# Design review of an antibody Fv against CFEM8

The target was the CFEM domain of effector CFEM8 from Marssonina brunnea f. sp. multigermtubi.

Target sequence: QSMDGIPTCALQCLAQAVVTGGCEASDQACQCGPAREAITAAATPCLLSACTDAADLATAASVGNGMCDKYKMGGDDAAPSPSVNTPAAAAPYPT

Starting Fv, numbered sequentially along each chain: VH: EVQLVQSGAEVKKPGASVKVSCKASGYTSDAYGMHWVRQAPGQGLEWIGGILPIFDGAYYRRKFQGRVTMTADTSTSTVYMELSSLRSEDTAVYYCARNERRSGPKPELKWYWGQGTLVTVSS VL: DVQVTQSPSSLSASVGDRVTITCRSSQSVLLSDGRNRLSWYLHKPGKAPQLLIYDASNRASGVPDRFSGSGSGTDFTLTISSLQPEDFATYYCLQTYEPPWTFGQGTKVEIK

In silico complex, binder last:
């Protein structure tokens, strides 16, 4: 469930941030790899304004972290090198 | 009910830094936006920036870019704002604010504010 | 950046008066999901700001019924239907449509 399950308040922010971070919408290798920090930075101003409900933010973080966790463990799409994703993709906060 | 308790007043010289803490107590979630707002004497309210700790994200108003850093310690439910290269114009009361989902029957977003921290910058 | 402008800058009124404060944003603050990201705050010296109205028209928890908000897009109004002595304060609108979040200049409401 890629973007499915993300609350409406976050969906547009994350979709636009993926493009701003330089990834195609379906490119999980890009999104969970080196561009993840840029995507997070691009999404932050939008999320601060549009997604103010803590439960919605928690859900968005859980879905996004889950997508990248599945991808790093060889998820539903083609598996890139795990070493590319390990340090930069780690989320410091649990969901 | 969430309470936000800020660190005490600070007196600083120009050029120094100040780090203000904002600790959440009561029921809390790790998923929140924390915002910082200040009011200088005789002035209106001014938003400084905000963080989303669960996304490891921060965004600062451009006039503070390069002088402000906002961080979070989720293990202690505490957020920090550090403002460096202080000027007399930075004398203000600094507030933290965040939203929490209101518990109980369906739902109101509620915003919680800290009590404010006076930072005075003087020679 | 989105700027918001309040009117008036100050006013004097008596207890029981109807008070109206306006806020105009430099661009629409209506999100694609239908929310108008405009809030109203009350602020007294020595106290934290108090949220009155969020998303243009929703009264925050614990805020008396005499406070109401209206408007959409760029033009917003806070109304106090019957001013009370505790309503002496400075009132701010705040746009939360996009960072940097910006407050209006404030409206000081003086009793009498």
């Amino acid at each position: 469930q890629s973007m499915d399950g993300i609350p409406t308040c976050a969906l547009q922010c994350l979709a636009q941030a993926v493009v701003t971070g330089g990834c195609e919408a379906s490119d999980q290798a890009c999104q969970c790899g080196p561009a993840r920090e840029a995507i997070t930075a691009a999404a932050t101003p939008c999320l601060l304004s549009a997604c103010t409900d803590a439960a919605d933010l928690a859900t968005a973080a859980s879905v996004g972290n889950g997508m990248c966790d599945k991808y790093k463990m060889g998820g539903d799409d083609a598996a890139p090198s795990p070493s590319v994703n390990t340090p930069a993709a780690a989320a410091p906060y649990p969901t | 009910e969430v309470q936000l308790v800020q660190s005490g007043a600070e007196v600083k010289k120009p050029g120094a830094s100040v780090k203000v803490s904002c600790k959440a107590s009561g029921y809390t979630s790790d998923a929140y936006g924390m915002h910082w707002v200040r009011q200088a004497p005789g002035q209106g309210l001014e938003w400084i920036g905000g963080i989303l700790p669960i996304f490891d994200g921060a965004y600062y108003r451009r006039k503070f870019q390069g002088r402000v850093t906002m961080t979070a310690d989720t293990s202690t439910s505490t957020v920090y704002m550090e403002l460096s290269s202080l000027r007399s114009e930075d004398t203000a009361v600094y507030y933290c604010a965040r939203n929490e989902r209101r518990s109980g029957p369906k739902p109101e977003l509620k915003w919680y504010w800290g009590q404010g921290t006076l930072v005075t910058v003087s020679s | 950046d989105v700027q918001v402008t309040q009117s008036p800058s100050s006013l004097s009124a008596s207890v029981g008066d109807r008070v109206t404060i306006t806020c105009r944003s430099s661009q629409s603050v209506l999100l694609s999901d239908g929310r108008n990201r405009l809030s109203w705050y009350l602020h007294k010296p020595g106290k934290a700001p108090q949220l009155l109205i969020y998303d243009a028209s929703n009264r925050a928890s614990g805020v008396p019924d005499r406070f109401s908000g209206s408007g959409s897009g760029t033009d917003f109004t806070l109304t106090i239907s019957s001013l009370q002595p505790e309503d002496f304060a400075t009132y701010y609108c705040l746009q939360t449509y996009e960072p940097p979040w910006t407050f209006g200049q404030g409206t000081k409401v003086e009793i009498k």

All structures and binding outcomes here were predicted by computation rather than measured.

1. The heavy Ala31Ser/Asn99Arg mutant lost predicted affinity. Arg99 hydrogen-bonded to the backbone of target Leu48 and Ser49 instead of Thr52, while Ser31 left target Leu57 and Ala58 for Ala54. The salt bridge from heavy Arg101 to target Asp53 also broke, which may have contributed.

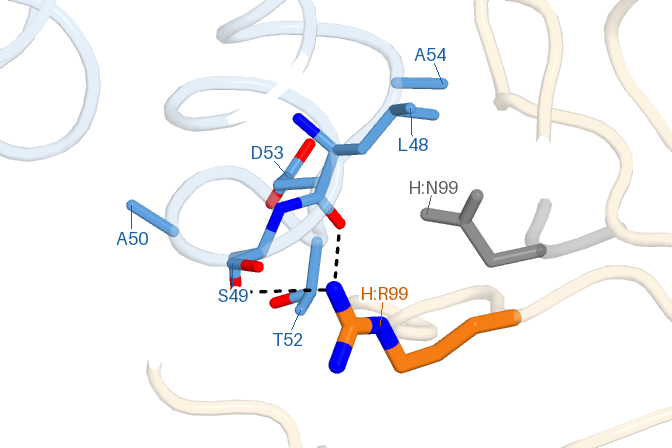
Heavy Asn99Arg, old side chain gray and new orange, with target Leu48, Ser49 and Thr52 in blue. Each close-up shows one of several predicted models, with close polar atoms joined by dashes; the text counts only contacts that most of the models share.

2. After heavy Asp56Gly/Asn99Arg, modelled binding stayed about level with the parent, still the starting design. Arg99 again switched to target Leu48 and Ser49, and Gly56, like the aspartate, only grazed the target. New packing by heavy Tyr32 on target Asp53 and Ala54 may have offset lost nonpolar contacts.

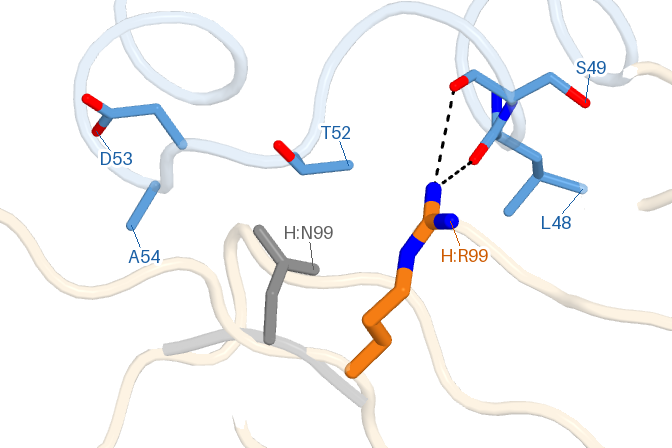
Heavy Asn99Arg with target Leu48, Ser49 and Thr52.

3. Heavy Ala31Leu/Leu52Trp was predicted to be very harmful to binding. Leu52 had nestled against target Thr44, Leu47, Leu48 and Leu57. Tryptophan gave up Leu47 and Leu57 for Pro45, and the pose shifted. The ring was plausibly too bulky for this patch, though heavy Leu31 also lost touch with target Ala58.

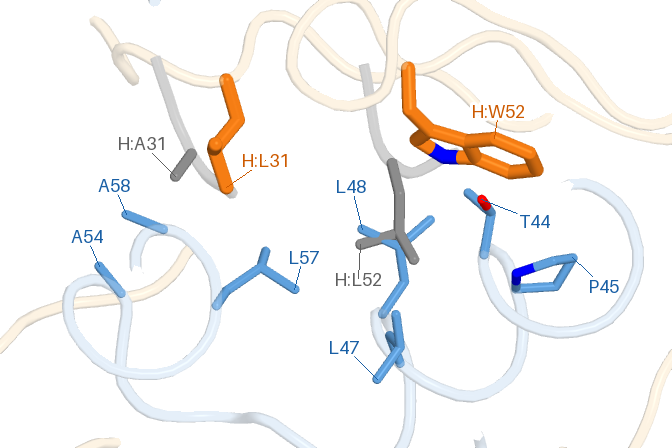
Heavy Ala31Leu/Leu52Trp with target Pro45, Leu47, Leu48 and Leu57.

4. The heavy Asn99Arg/light Trp101Tyr mutant roughly kept its predicted affinity and was not adopted. Tyr101 still lay against target Ser49 but lacked the tryptophan's hydrogen bond. Arg99 left target Thr52 for the Leu48 and Ser49 backbone, perhaps compensating.

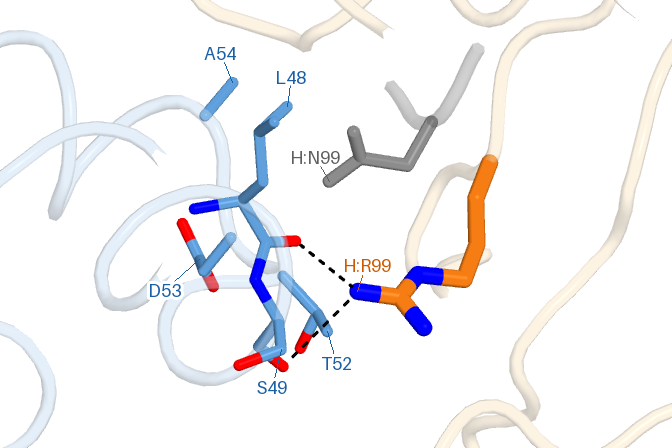
Heavy Asn99Arg beside target Leu48, Ser49 and Thr52.

5. Modelled binding moved downward after heavy Asp56Tyr. The aspartate had only brushed target Thr40, whereas tyrosine hydrogen-bonded to Thr86 and met Tyr93 in the target's C-terminal tail. Heavy His35 lost target Leu48, suggesting that tail contacts were a poor substitute for helix packing.

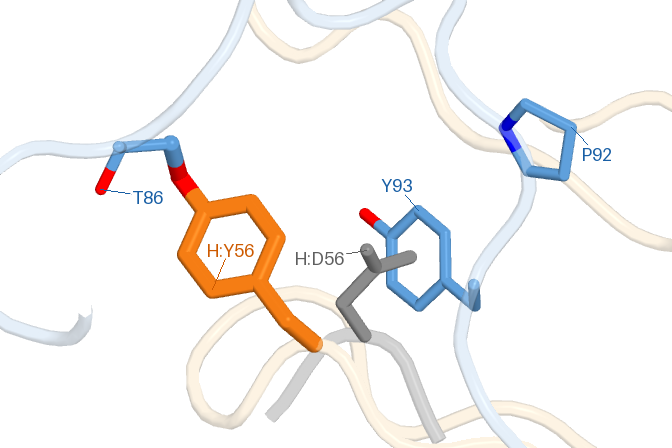
Heavy Asp56Tyr with target Thr86, Pro92 and Tyr93.

6. Heavy Asn99Leu was harmful to predicted binding. Leucine still touched target Thr52 but, lacking an amide side chain, could not bond to its backbone. The pose shifted, and heavy Ala31 and Leu52 both left target Leu57. The polar link probably helped to seat the Fv.

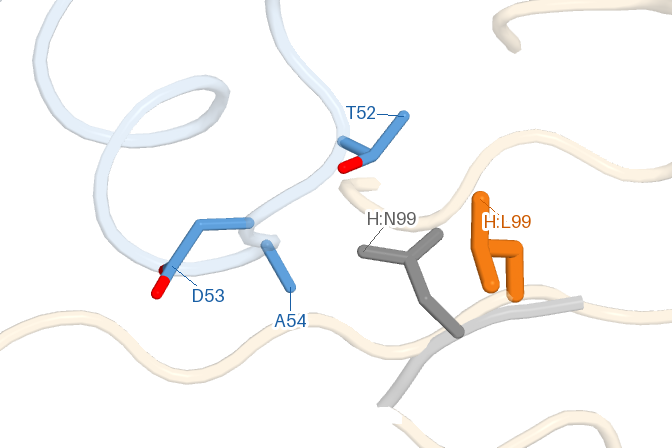
Heavy Asn99Leu with target Thr52, Asp53 and Ala54.

7. The heavy Asp56Ala/light Asp33Arg mutant lost affinity in the model. Ala56 made no lasting contact, and Arg33 newly reached target Thr8. Hydrogen bonds from heavy Asn99 and light Arg35 and Arg37 to the target backbone disappeared, a likely source of the decline.

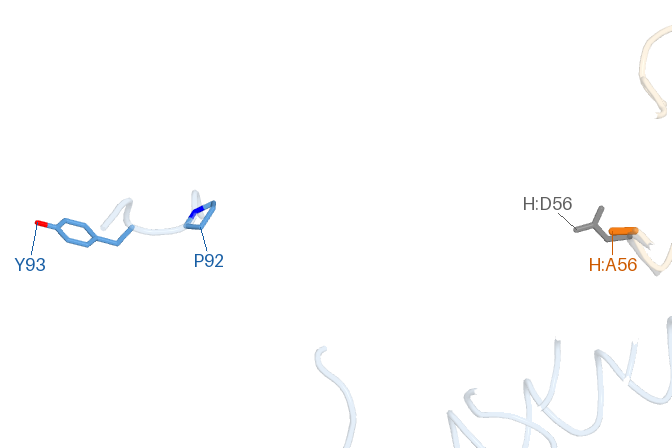
Heavy Asp56Ala with target Pro92 and Tyr93.

8. After light Thr96His, modelled binding moved upward, and this mutant became the parent. Position 96 kept its backbone hydrogen bond to target Ser49. In a shifted pose, light Tyr97 also bonded to Ser49, and light Arg37 replaced Arg35 at target Ala50. Histidine seemed to act indirectly, by reseating the loop.

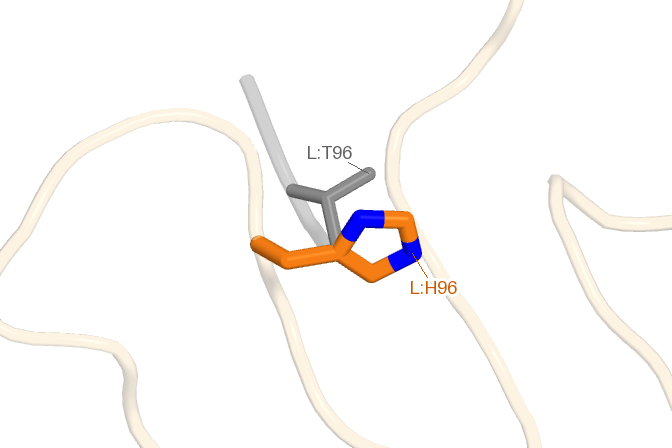
Light Thr96His, with no target residue near enough to draw.

9. Heavy Ala31Ser/light Pro99Val was beneficial to predicted binding and was carried forward. Ser31 gave up target Leu57 but hydrogen-bonded to the Ala54 backbone. Val99 kept target Pro45, added Leu48 and made a backbone bond to Ser49, displacing those of light His96 and Tyr97. Either mutation could have helped, since serine adds a hydroxyl and valine has the backbone NH that proline lacks.

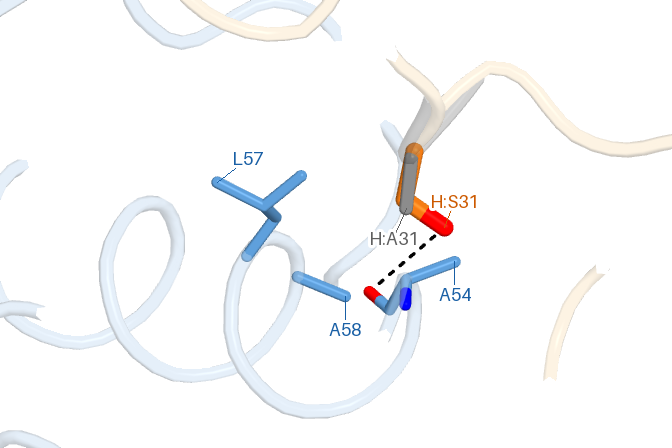
Heavy Ala31Ser with target Ala54, Leu57 and Ala58.

10. The heavy Asn99Arg/Pro107Arg mutant lost predicted affinity against the new parent. Arg107 formed a salt bridge with target Asp53 where proline had made no stable contact, and Arg99 again bonded to target Leu48 and Ser49 instead of Thr52. Light Val99 lost target Leu48 and heavy Ser31 lost target Ala58, possibly outweighing the new charge pair.

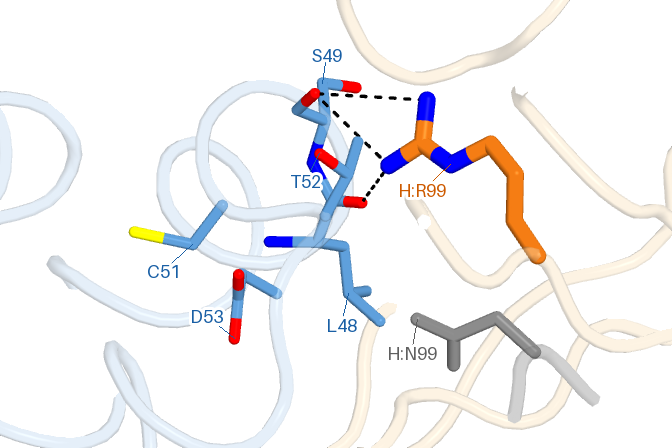
Heavy Asn99Arg with target Leu48, Ser49, Thr52 and Asp53.

11. Modelled binding hardly moved after heavy Asn99Arg/Glu100Asp, and the parent stood. Arg99 made its usual exchange of backbone partners, and position 100 went from no lasting contact to grazing target Thr52. Light Trp101 lost its bond to target Ser49, so gains and losses may have cancelled.

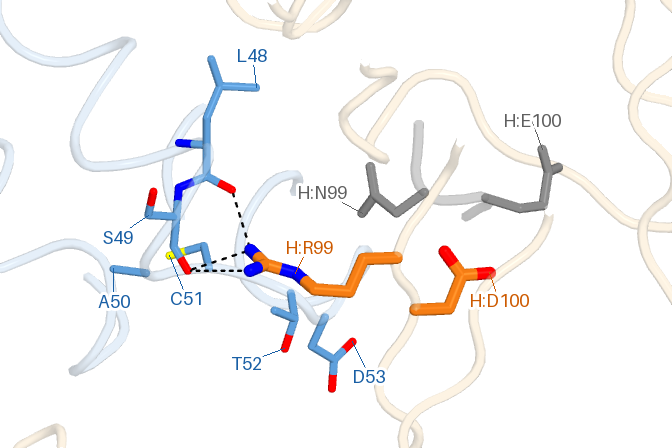
Heavy Asn99Arg/Glu100Asp with target Leu48 through Asp53.

12. Heavy Ala58Thr/Asn99Arg was essentially inconsequential for predicted binding and was not kept. Thr58, like alanine, only skimmed target Thr44. As Arg99 bonded to target Leu48 and Ser49, light Val99 and Trp101 lost contacts there, suggesting competition for the same helical turn.

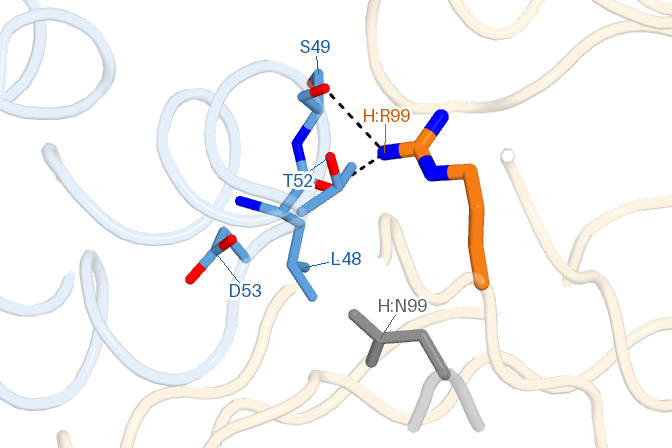
Heavy Asn99Arg near target Leu48, Ser49, Thr52 and Asp53.

13. The heavy Gly33Ala/Ala58Thr mutant gained predicted affinity and became the parent. Ala33 brushed target Leu57 as well as Leu48, which glycine had already grazed, while Thr58 stayed marginal at target Thr44. These contacts did not explain the gain, though the added methyl at 33 might have filled a small gap or stiffened the loop.

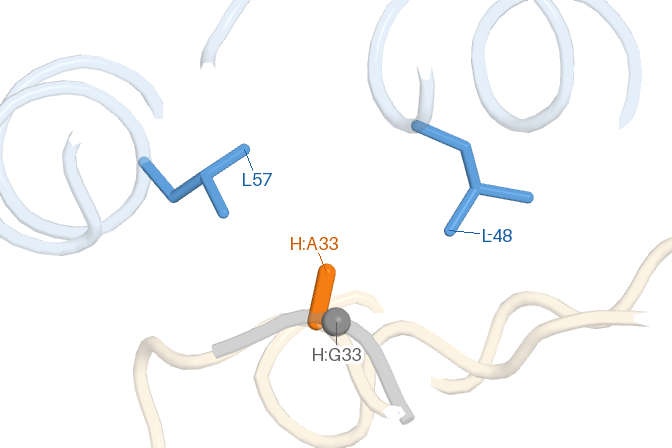
Heavy Gly33Ala with target Leu48 and Leu57.

14. After heavy Ile54Val/light His96Thr, modelled binding probably moved downward. Val54 kept target Ala61, and Thr96 regained its backbone bond to target Ser49. Light Leu31 and Arg37 lost target Ala50 as light Arg35 returned to it, consistent with His96 having favored a better arrangement there.

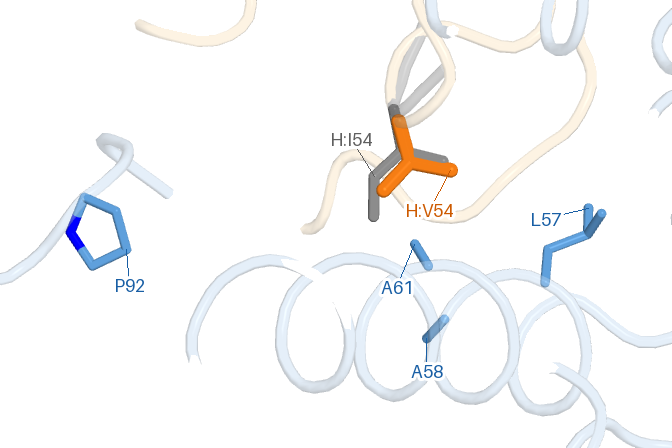
Heavy Ile54Val with target Leu57, Ala58 and Ala61.

15. Heavy Asp30Asn made no real difference to predicted binding, and the parent was retained. Neither residue held a steady target contact, so the charge there apparently mattered little.

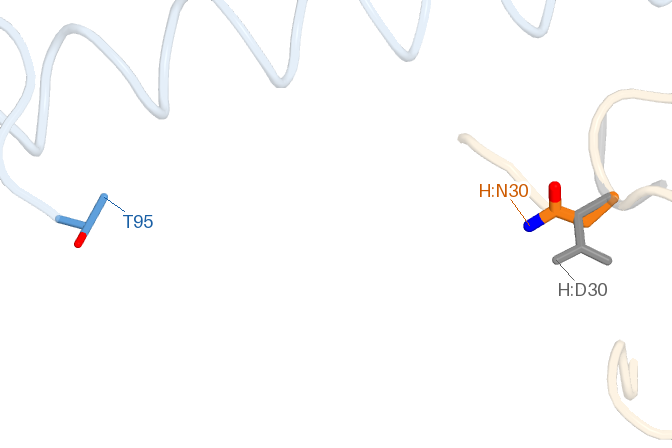
Heavy Asp30Asn with target Thr95.

16. The heavy Tyr32Asp/Asp56Trp mutant lost a great deal of predicted affinity. Position 32 stayed peripheral, while Trp56 newly engaged Pro94 and Thr95 in the target's tail. Heavy Ser31 lost its bond to target Ala54, and heavy Leu52 and Phe55 left target Leu57 and Ala60, respectively. This erosion of the core likely drove the loss.

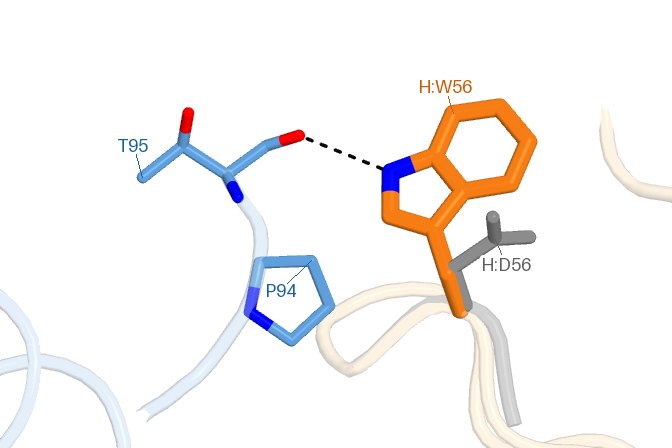
Heavy Asp56Trp with target Pro94 and Thr95.

17. Modelled binding fell after heavy Asn99Arg/Arg101Tyr. Arg99 abandoned target Thr52 for the Leu48 and Ser49 backbone, and Tyr101 settled on Thr52, whereas Arg101 had covered target Ala54 and Ala55. The pose shifted and heavy Ser31 lost its hydrogen bond, a possible cause, though neither mutation could be singled out.

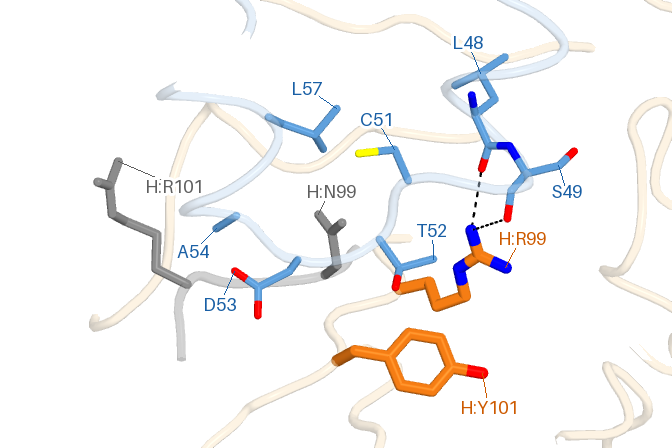
Heavy Asn99Arg/Arg101Tyr with target Leu48, Ser49, Thr52 and Ala54.

18. Heavy Tyr59Trp/Glu100Asp was severely harmful to predicted binding. Trp59 rested on target Pro45 as tyrosine had, but Asp100 lost the backbone-to-backbone bond that Glu100 made with target Ala54. Heavy Ser31 also lost its bond there, and heavy Leu52 and Phe55 left target Leu57, suggesting a looser grip along that helix.

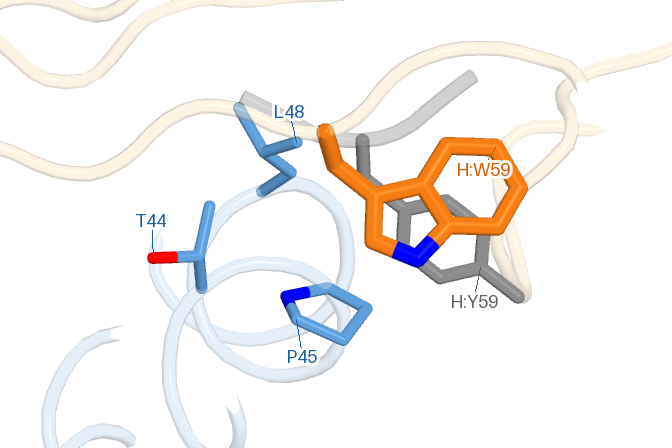
Heavy Tyr59Trp with target Thr44, Pro45 and Leu48.

19. The light Tyr97Asn mutant probably lost affinity in the model. Both residues only grazed target Ser49, so direct contacts offered no explanation. Heavy Ser31 and Asn99 lost their bonds to the target backbone, hinting at an indirect effect.

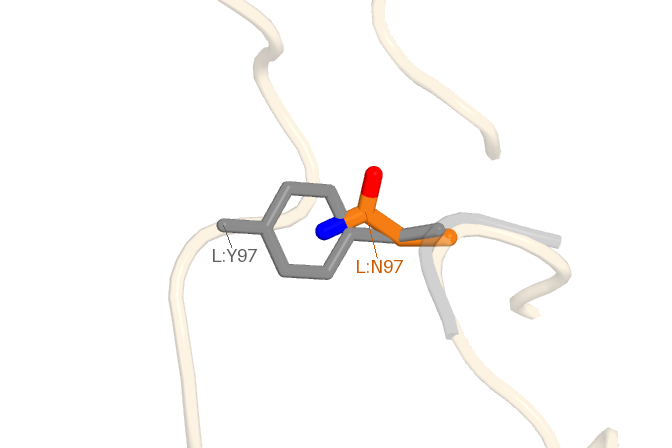
Light Tyr97Asn, with no target residue near enough to draw.

The best design was mutant 13, carrying heavy Ala31Ser/Gly33Ala/Ala58Thr and light Thr96His/Pro99Val. It was predicted to bind far better than the starting Fv, with a confidently modelled interface.

Final sequence: VH: EVQLVQSGAEVKKPGASVKVSCKASGYTSDSYAMHWVRQAPGQGLEWIGGILPIFDGTYYRRKFQGRVTMTADTSTSTVYMELSSLRSEDTAVYYCARNERRSGPKPELKWYWGQGTLVTVSS VL: DVQVTQSPSSLSASVGDRVTITCRSSQSVLLSDGRNRLSWYLHKPGKAPQLLIYDASNRASGVPDRFSGSGSGTDFTLTISSLQPEDFATYYCLQHYEVPWTFGQGTKVEIK

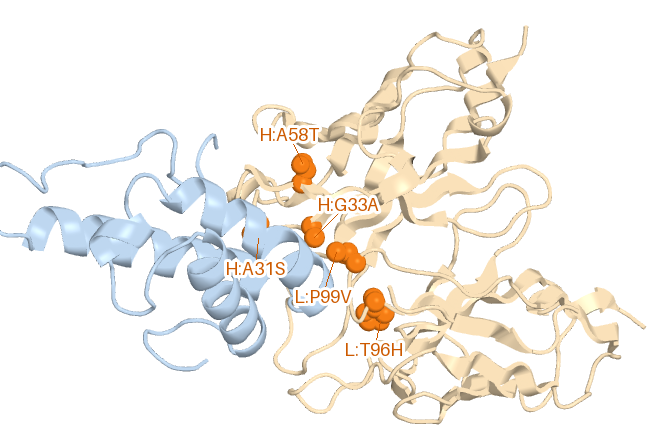
The final complex, target pale blue and binder pale orange, with side chains changed from the start as orange spheres.

The predictions favored a closely fitted nonpolar surface against the target's helices. Heavy Leu52, Ile54 and Phe55 together covered target Leu47, Leu48, Leu57, Ala60 and Ala61, with heavy His35 also on Leu48. Heavy Tyr59 and light Val99 met target Pro45. Histidine at light 96 and the heavy Ala33/Thr58 pair were favored despite little direct contact.

Around that core, the predictions favored polar groups that could pair with exposed target backbone: heavy Ser31 and the Glu100 main chain at Ala54, heavy Asn99 at Thr52, and light Arg37 at Ser49 and Ala50. Light Val99 and Trp101 also hydrogen-bonded to target Ser49, and heavy Arg102 supplied a positive charge for target Asp53.

The predictions disfavored leucine at heavy 99 and large aromatics at heavy 56. Tryptophan at heavy 52 or 59 also fared badly, though each was seen only in a double mutant. No mutant with heavy Arg99 or new contacts to the target's tail improved on its parent, and every large predicted loss separated heavy Leu52 from target Leu57, which marked that contact as one to preserve.